Designing a minibinder against an SMI1/KNR4 family protein

The binder covers a loop-rich surface, edged by helices and strands, on an SMI1/KNR4 family protein from Rhizobiaceae. Nonpolar patches there alternate with acidic side chains and exposed backbone.

Target sequence: MGRKGHGDRSRQLRVEWRWQREECLIVGDTENFALESGLSCPVENTSQQALGFFLIHLSGRRFGVRNSEATLLGCSVEAVEQRLAMRGSHVSERLASLSAEELAELYFLSFYGDTDHWTRSQNDFLESNVIWCPDGDAAFDDGSHVLQFDQGAHVRLVAFRNDVGKASDLTERTILADDYYSILKTWVSEFRMDRDIALENARR

Starting binder, 82 residues: MDFAESYEEFQRRYEDLKNSNLSRSEKYRKFRELRRDERRVLIDMIIFFRENLGEFSEEEYEEFVDLFDKMLEAFRRFDFRF

Modelled complex:
Amino acid sequence: MGRKGHGDRSRQLRVEWRWQREECLIVGDTENFALESGLSCPVENTSQQALGFFLIHLSGRRFGVRNSEATLLGCSVEAVEQRLAMRGSHVSERLASLSAEELAELYFLSFYGDTDHWTRSQNDFLESNVIWCPDGDAAFDDGSHVLQFDQGAHVRLVAFRNDVGKASDLTERTILADDYYSILKTWVSEFRMDRDIALENARR
Amino acid sequence: MDFAESYEEFQRRYEDLKNSNLSRSEKYRKFRELRRDERRVLIDMIIFFRENLGEFSEEEYEEFVDLFDKMLEAFRRFDFRF
């Protein structure tokens, strides 16, 4: 799926704001792995911020809140850039050996329980940098959880949603590492171009 | 809303959480709540700015941007691994 929703940016015609406001950036294949963002309000200041939404697509399932005011997309960019910078270091032999079901259960025991009984597992998750979300970003307030494991030439993604303390929409995909990281890099680059264009248009 | 008061409250909540005797699980959950609350205020600041565009004096605009950047920087620096 190519770049979606990029309309004519010449501004030589009065065009209804609806199609420009509804433009989405999708990088990758939503039936495999893709990142999607929707920009609703660029912010002029120095942080490259924009109001909008950020979604992770895995095997045709959507993880994240699709709402024009769901998150600060500059924070999403930073999160993706951190994952890019740490390529090859999202590793935990112990966690990676678990099935998707076991991972989701262990995550809930580790972080939603009321005791330190699971301190080793908590440390495994936090120190291995495998948690993409949730990490406090409102983009994922729909209960989405996405874990990334670097496995040499491949990346394993495990995603699920918190449904009243139980995992739902449990999804797992293994992707060529070069393809996965190319999608991340491309999304950052195209988002920044889209934000700059939107900001310039808003100034007029 | 007083965004400067919100900033000071978030700094205090972070330090209190960092120095608390709560379990690691409780700290993690409260840390996520803190980040969610801070992010909500950051979003509200953008909405407030958008709704009042053109009504800011140059001084008010600079003060608002400075506070926003300060709040965003604090948000980026908060680290669960106290």

The binder lays its second helix along this surface, with the third alongside. All structures here are computed, and every verdict on binding rests on a prediction rather than a measurement. Each trial makes paired replacements in the best design so far and is compared with it, so neither replacement can be judged alone.

Trial 1. S25Y+I47H changes two second-helix positions. S25 hydrogen-bonds to the target's Q122 and S110 backbone, while I47 rests against target E69. The pair scores below the starting design and is dropped. Y25 spreads over target F111 through D114, and H47 hydrogen-bonds to target E69, but binder R50 loses its salt bridge to that glutamate. The new contacts may come at their neighbours' expense.

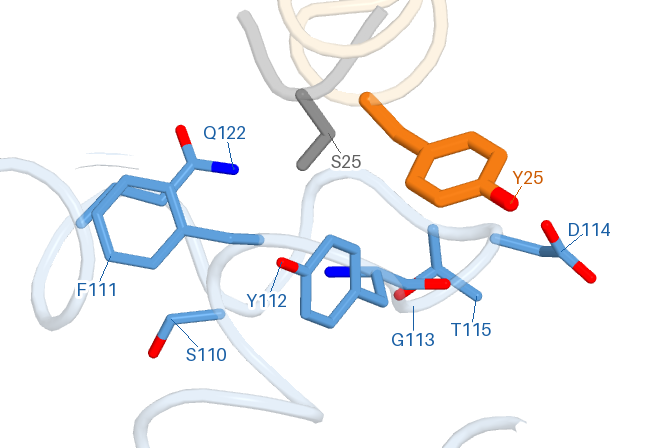
S25Y near target S110, F111, Y112 and Q122, with the old side chain gray, the new one orange and target residues blue. Throughout, dashed lines are the polar contacts of just the one model drawn; the text counts only contacts that most of the models share.

Trial 2. In Y28I+R29I, the outgoing tyrosine touches target F111 and hydrogen-bonds to Y107, and the arginine meets target Y112 and D114. The change is predicted to be harmful and is discarded. No reliable binding arrangement emerges. Short, branched isoleucines probably cannot supply the ring's broad surface or the arginine's polar reach.

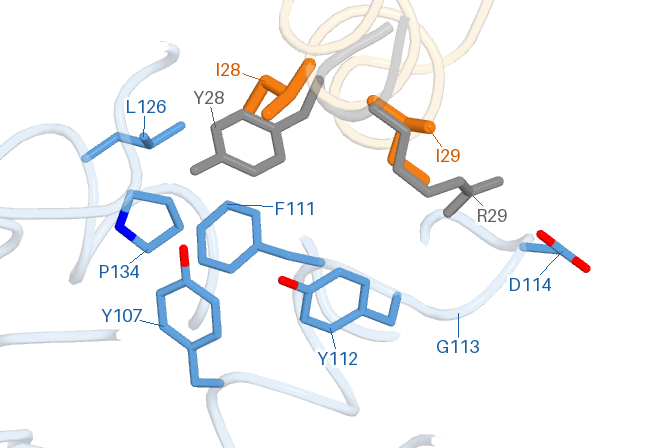
Y28I+R29I laid onto the earlier pose, beside target Y107, F111, Y112 and D114.

Trial 3. D69E+L72K moves to the third helix, where D69 hydrogen-bonds to target N45 and binder L72 lies against target S47 and Q49. The variant ranks about the same and is not kept. Both new side chains hydrogen-bond to target S47, and K72 forms a salt bridge with target E78. Some packing elsewhere disappears, perhaps cancelling these gains.

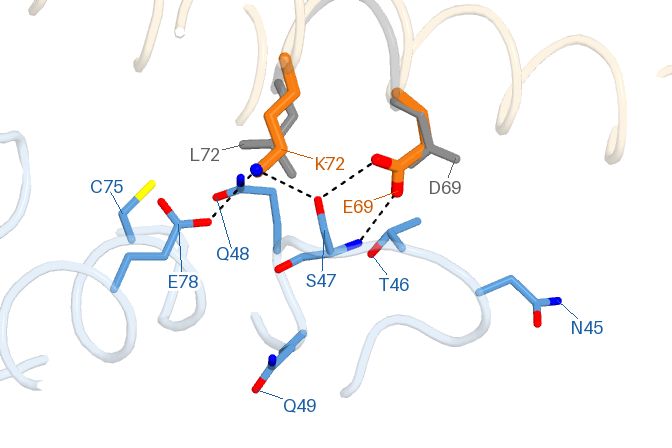
D69E+L72K with target N45, S47, Q49 and E78.

Trial 4. I43L+R50K replaces an isoleucine nestled against target L51, T71 and L72, and an arginine that touches target C41 and pairs with E69. It underperforms in silico and is set aside. K50 keeps the salt bridge, but L43 loses target L51. Side-chain shape may matter here even when chemical character is conserved.

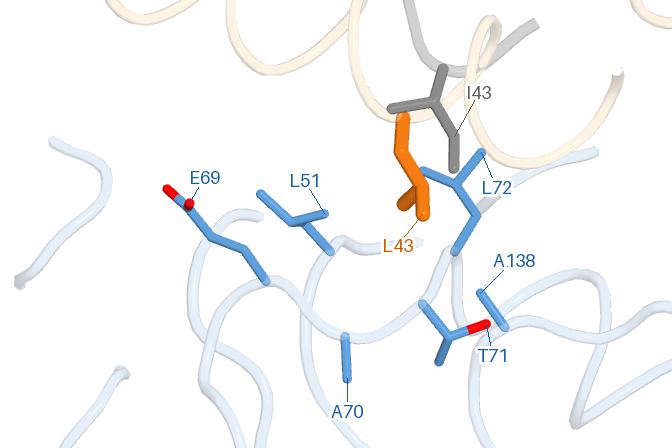
I43L among target L51, T71 and L72.

Trial 5. R36Q+R39P alters the middle of the second helix. R36 only grazes target G136 and D141, whereas R39 contacts target D137 and A138 and forms a salt bridge with D141. The variant scores far below the starting design and is dropped. Its placement on the target is uncertain. Proline lacks the backbone NH a helix needs, making distortion a likely cause.

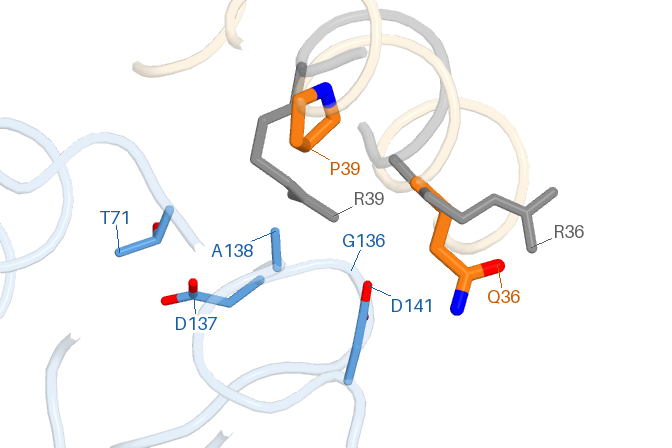
R36Q+R39P near target G136, D137, A138 and D141.

Trial 6. I47E+R50F changes both binder residues that meet target E69, one by packing and the other by a salt bridge. The pair is expected to hurt greatly and is not retained. The model finds no convincing way to seat it. Removing a positive charge while adding a negative one beside the target's glutamate plausibly creates repulsion.

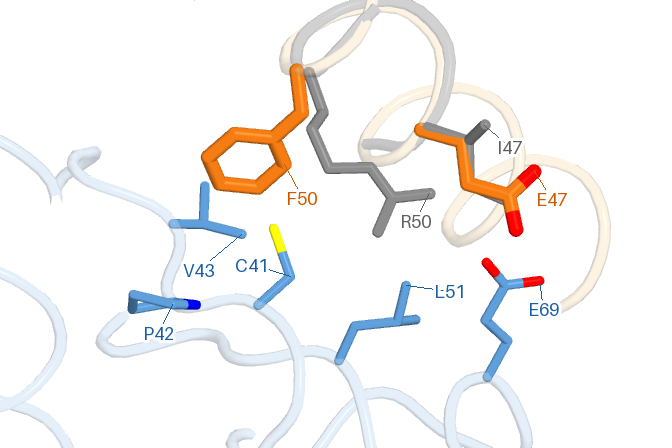
I47E+R50F laid onto the earlier pose, near target C41, V43 and E69.

Trial 7. R36H+L53V exchanges the arginine that skims target G136 and D141, along with a leucine that has no lasting target contact. It scores far above the starting design and becomes the best design so far. H36 settles against target G136, A138 and D141, hydrogen-bonding to the aspartate. A compact polar ring seems to fit this loop better than a long, flexible chain. V53 stays off the target but could contribute through the fold.

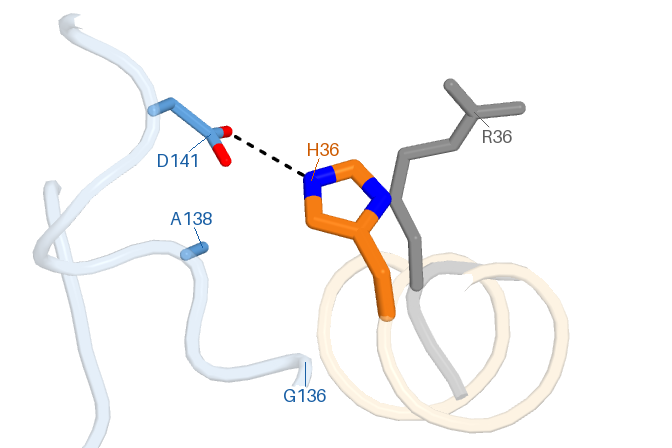
R36H with target G136, A138 and D141.

Trial 8. I46P+E58I replaces a second-helix residue lying on target V43 and L51, and a third-helix glutamate away from the interface. The variant ranks far worse and is discarded. P46 touches target W17 and L51 but loses V43, while I58 finds no partner. Distant contacts made by binder R24, S25 and R29 also change, consistent with proline disturbing the helix.

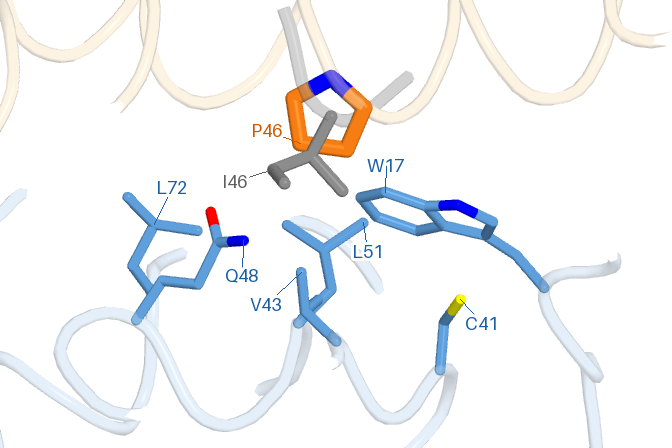
I46P near target W17, V43 and L51.

Trial 9. R29S+E58Y removes an arginine that now hydrogen-bonds to the backbone of target F111, and again changes the noncontacting E58. The pair is predicted to be very harmful and is dropped. Neither new residue holds the target, and neighbouring binder contacts at R24 and S25 fall away. Serine is probably too short to reach, although losing E58 may also matter.

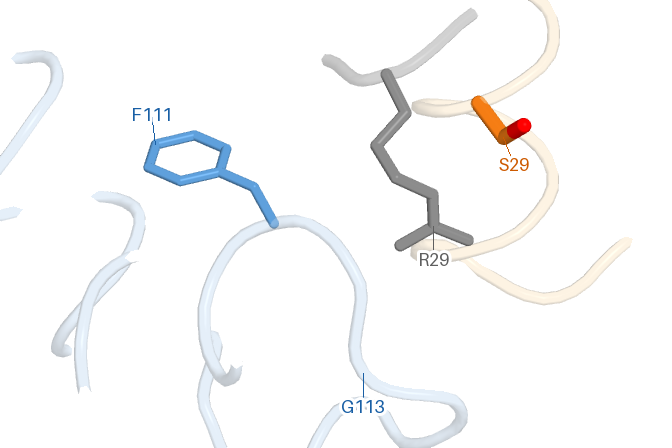
R29S beside target F111 and G113.

Trial 10. Y28F+H36K concerns the tyrosine now resting on target F111 and L126, and the histidine at target G136, A138 and D141. It scores below the best design so far, which stays. F28 loses target L126, and K36 makes a salt bridge with target D141 but leaves A138. Close fit may count for more here than added charge.

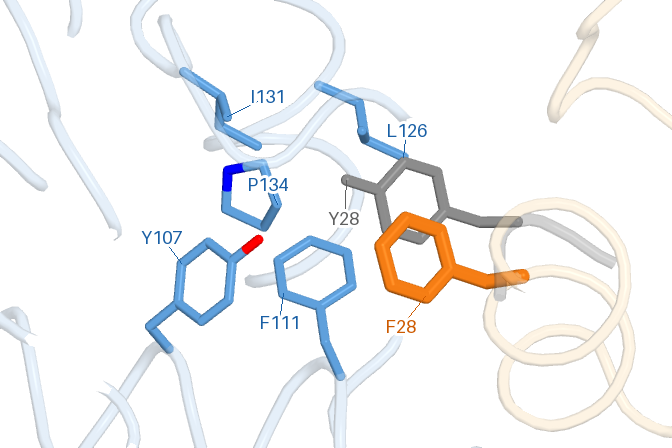
Y28F with target Y107, F111 and L126.

Trial 11. S25L+F49L changes a serine that touches target Q122 and hydrogen-bonds to the S110 backbone, plus a second-helix phenylalanine with no stable target contact. This variant outperforms the best design so far in silico and takes its place. L25 packs against target T115, while L49 just brushes target V43. Binder R29 gains a hydrogen bond to the target's G113 backbone, and binder F68 reaches target L72. Leucine at 25 may add nonpolar contact without tyrosine's bulk, though L49 could also help seat the helices.

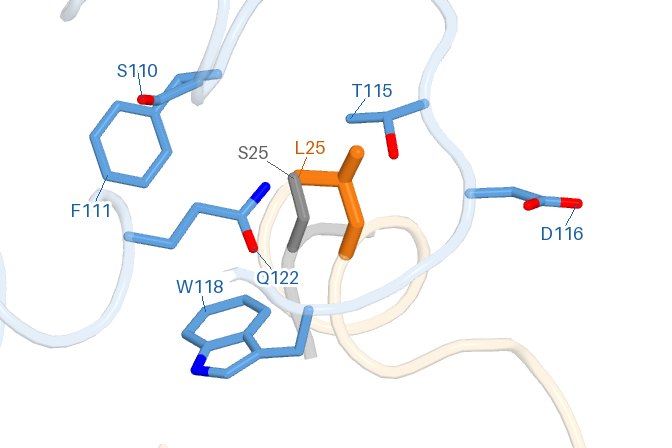
S25L among target S110, T115 and Q122.

Trial 12. M1Q+R77S alters the first residue and a third-helix arginine, neither in sustained contact with the target. The pair ranks worse and is left behind. The new residues also stay clear, while binder F68 loses target L72 and binder D69 loses target N45. Direct contacts do not explain this result.

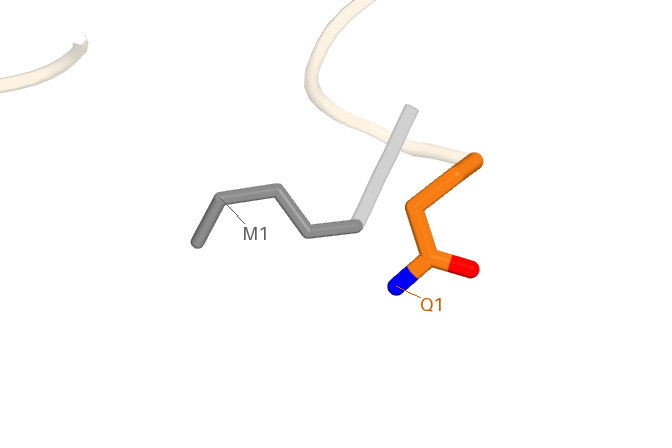
M1Q with the old binder laid onto the new pose and no target residue close enough to draw.

Trial 13. R35K+R39A takes out two arginines. R35 touches target G136 and hydrogen-bonds to the D135 backbone, and R39 now lies against target C75. The change is predicted to be harmless, but brings no gain and is not adopted. Both new residues barely reach the target, and binder R32 takes over the backbone hydrogen bond. Both arginines appear dispensable, supporting proline as the problem in trial 5.

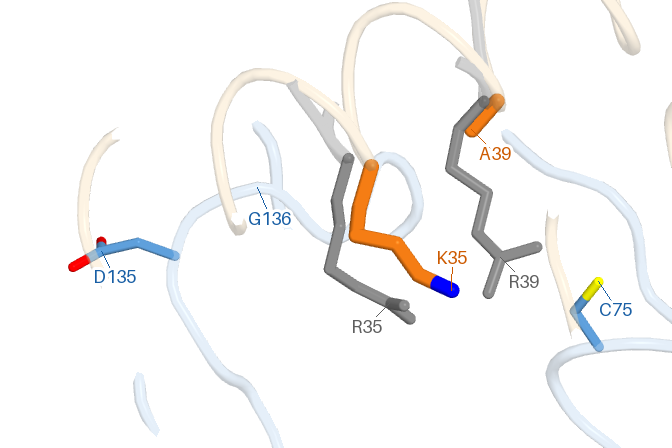
R35K+R39A near target C75, D135 and G136.

Trial 14. R35I+F80L revisits the arginine at target D135 and G136, together with a tail phenylalanine that grazes target W118 and L126. It scores level with the best design so far, which remains. I35 still touches target G136 without the hydrogen bond, and L80 has no steady partner. Neither lost interaction seems important.

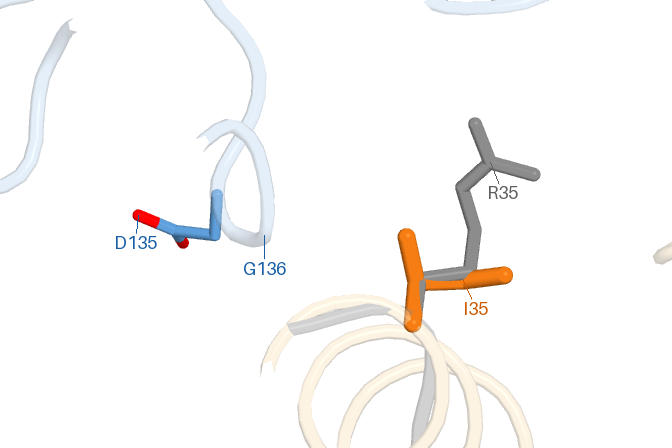
R35I beside target D135 and G136.

Trial 15. R29K+R50Y replaces the arginine bonded to the target's F111 and G113 backbone, and the one at target C41 and E69. The pair is expected to hurt and is dropped. K29 keeps only the F111 hydrogen bond, while Y50 bonds to the target's P42 backbone but cannot make the salt bridge. Arginine's broad, charged tip probably suits both sites.

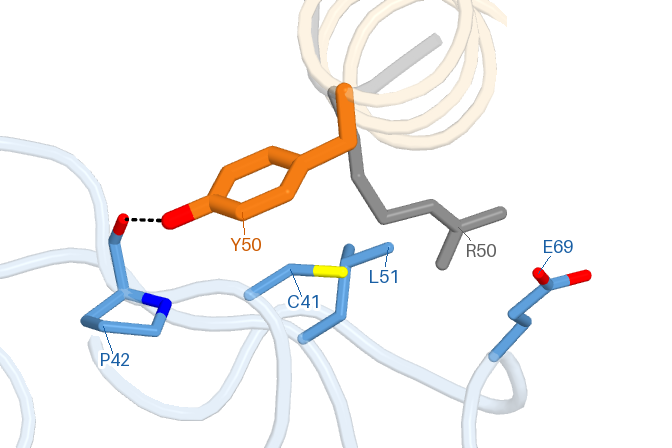
R50Y with target C41, P42 and E69.

Trial 16. R32K+I46L changes second-helix residues that pack against target P134 and against target V43 and L51, respectively. It underperforms in silico and is not kept. K32 makes only glancing contact. L46 retains its partners and adds target L72, but binder F68 loses that same leucine. Looser packing at 32 or competition around 46 could be responsible.

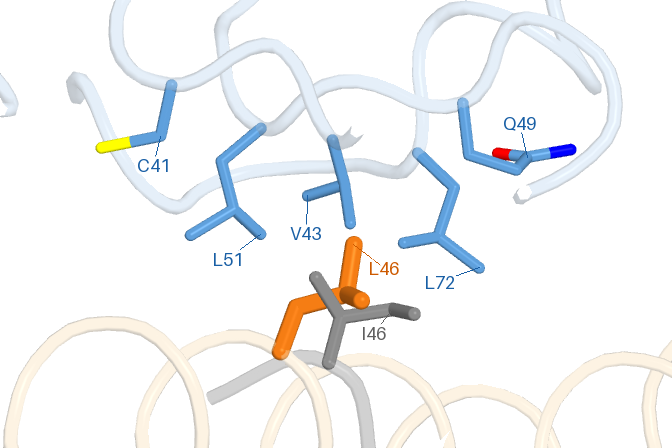
I46L among target V43, L51 and L72.

The best design overall comes from trial 11. It carries S25L+R36H+F49L+L53V and ranks far better than the start, with a confidently predicted interface.

Final sequence: MDFAESYEEFQRRYEDLKNSNLSRLEKYRKFRELRHDERRVLIDMIIFLRENVGEFSEEEYEEFVDLFDKMLEAFRRFDFRF

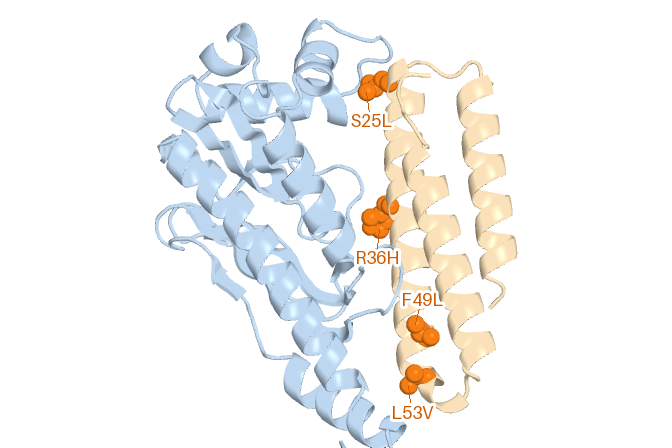
The final complex, with the target pale blue, the binder pale orange and side chains that differ from the start as orange spheres.

The predictions favor an unbroken second helix with well-fitted side chains along its length. At one end, they favor leucine at binder 25 against target T115, tyrosine at 28 against target F111, W118 and L126, and arginine at 29 reaching the target backbone. In the middle, they favor arginine at 32 on target P134 and histidine at 36 bonded to target D141. Further along, isoleucines at 43 and 46 cover the nonpolar patch around target V43, L51 and L72, while I47 and R50 meet target E69. The third helix adds F68 on that patch and polar contacts from D69 to the target's N45–S47 loop. Because replacements come in pairs, these individual preferences remain inferences.

Binder positions 35, 39, 69, 72 and 80 tolerate some change without predicted gain. The predictions argue against proline in the binding helix, negative charge facing target E69, and giving up arginine at 29 or 50. Even similar side chains, and positions away from the target, should not be assumed safe to swap.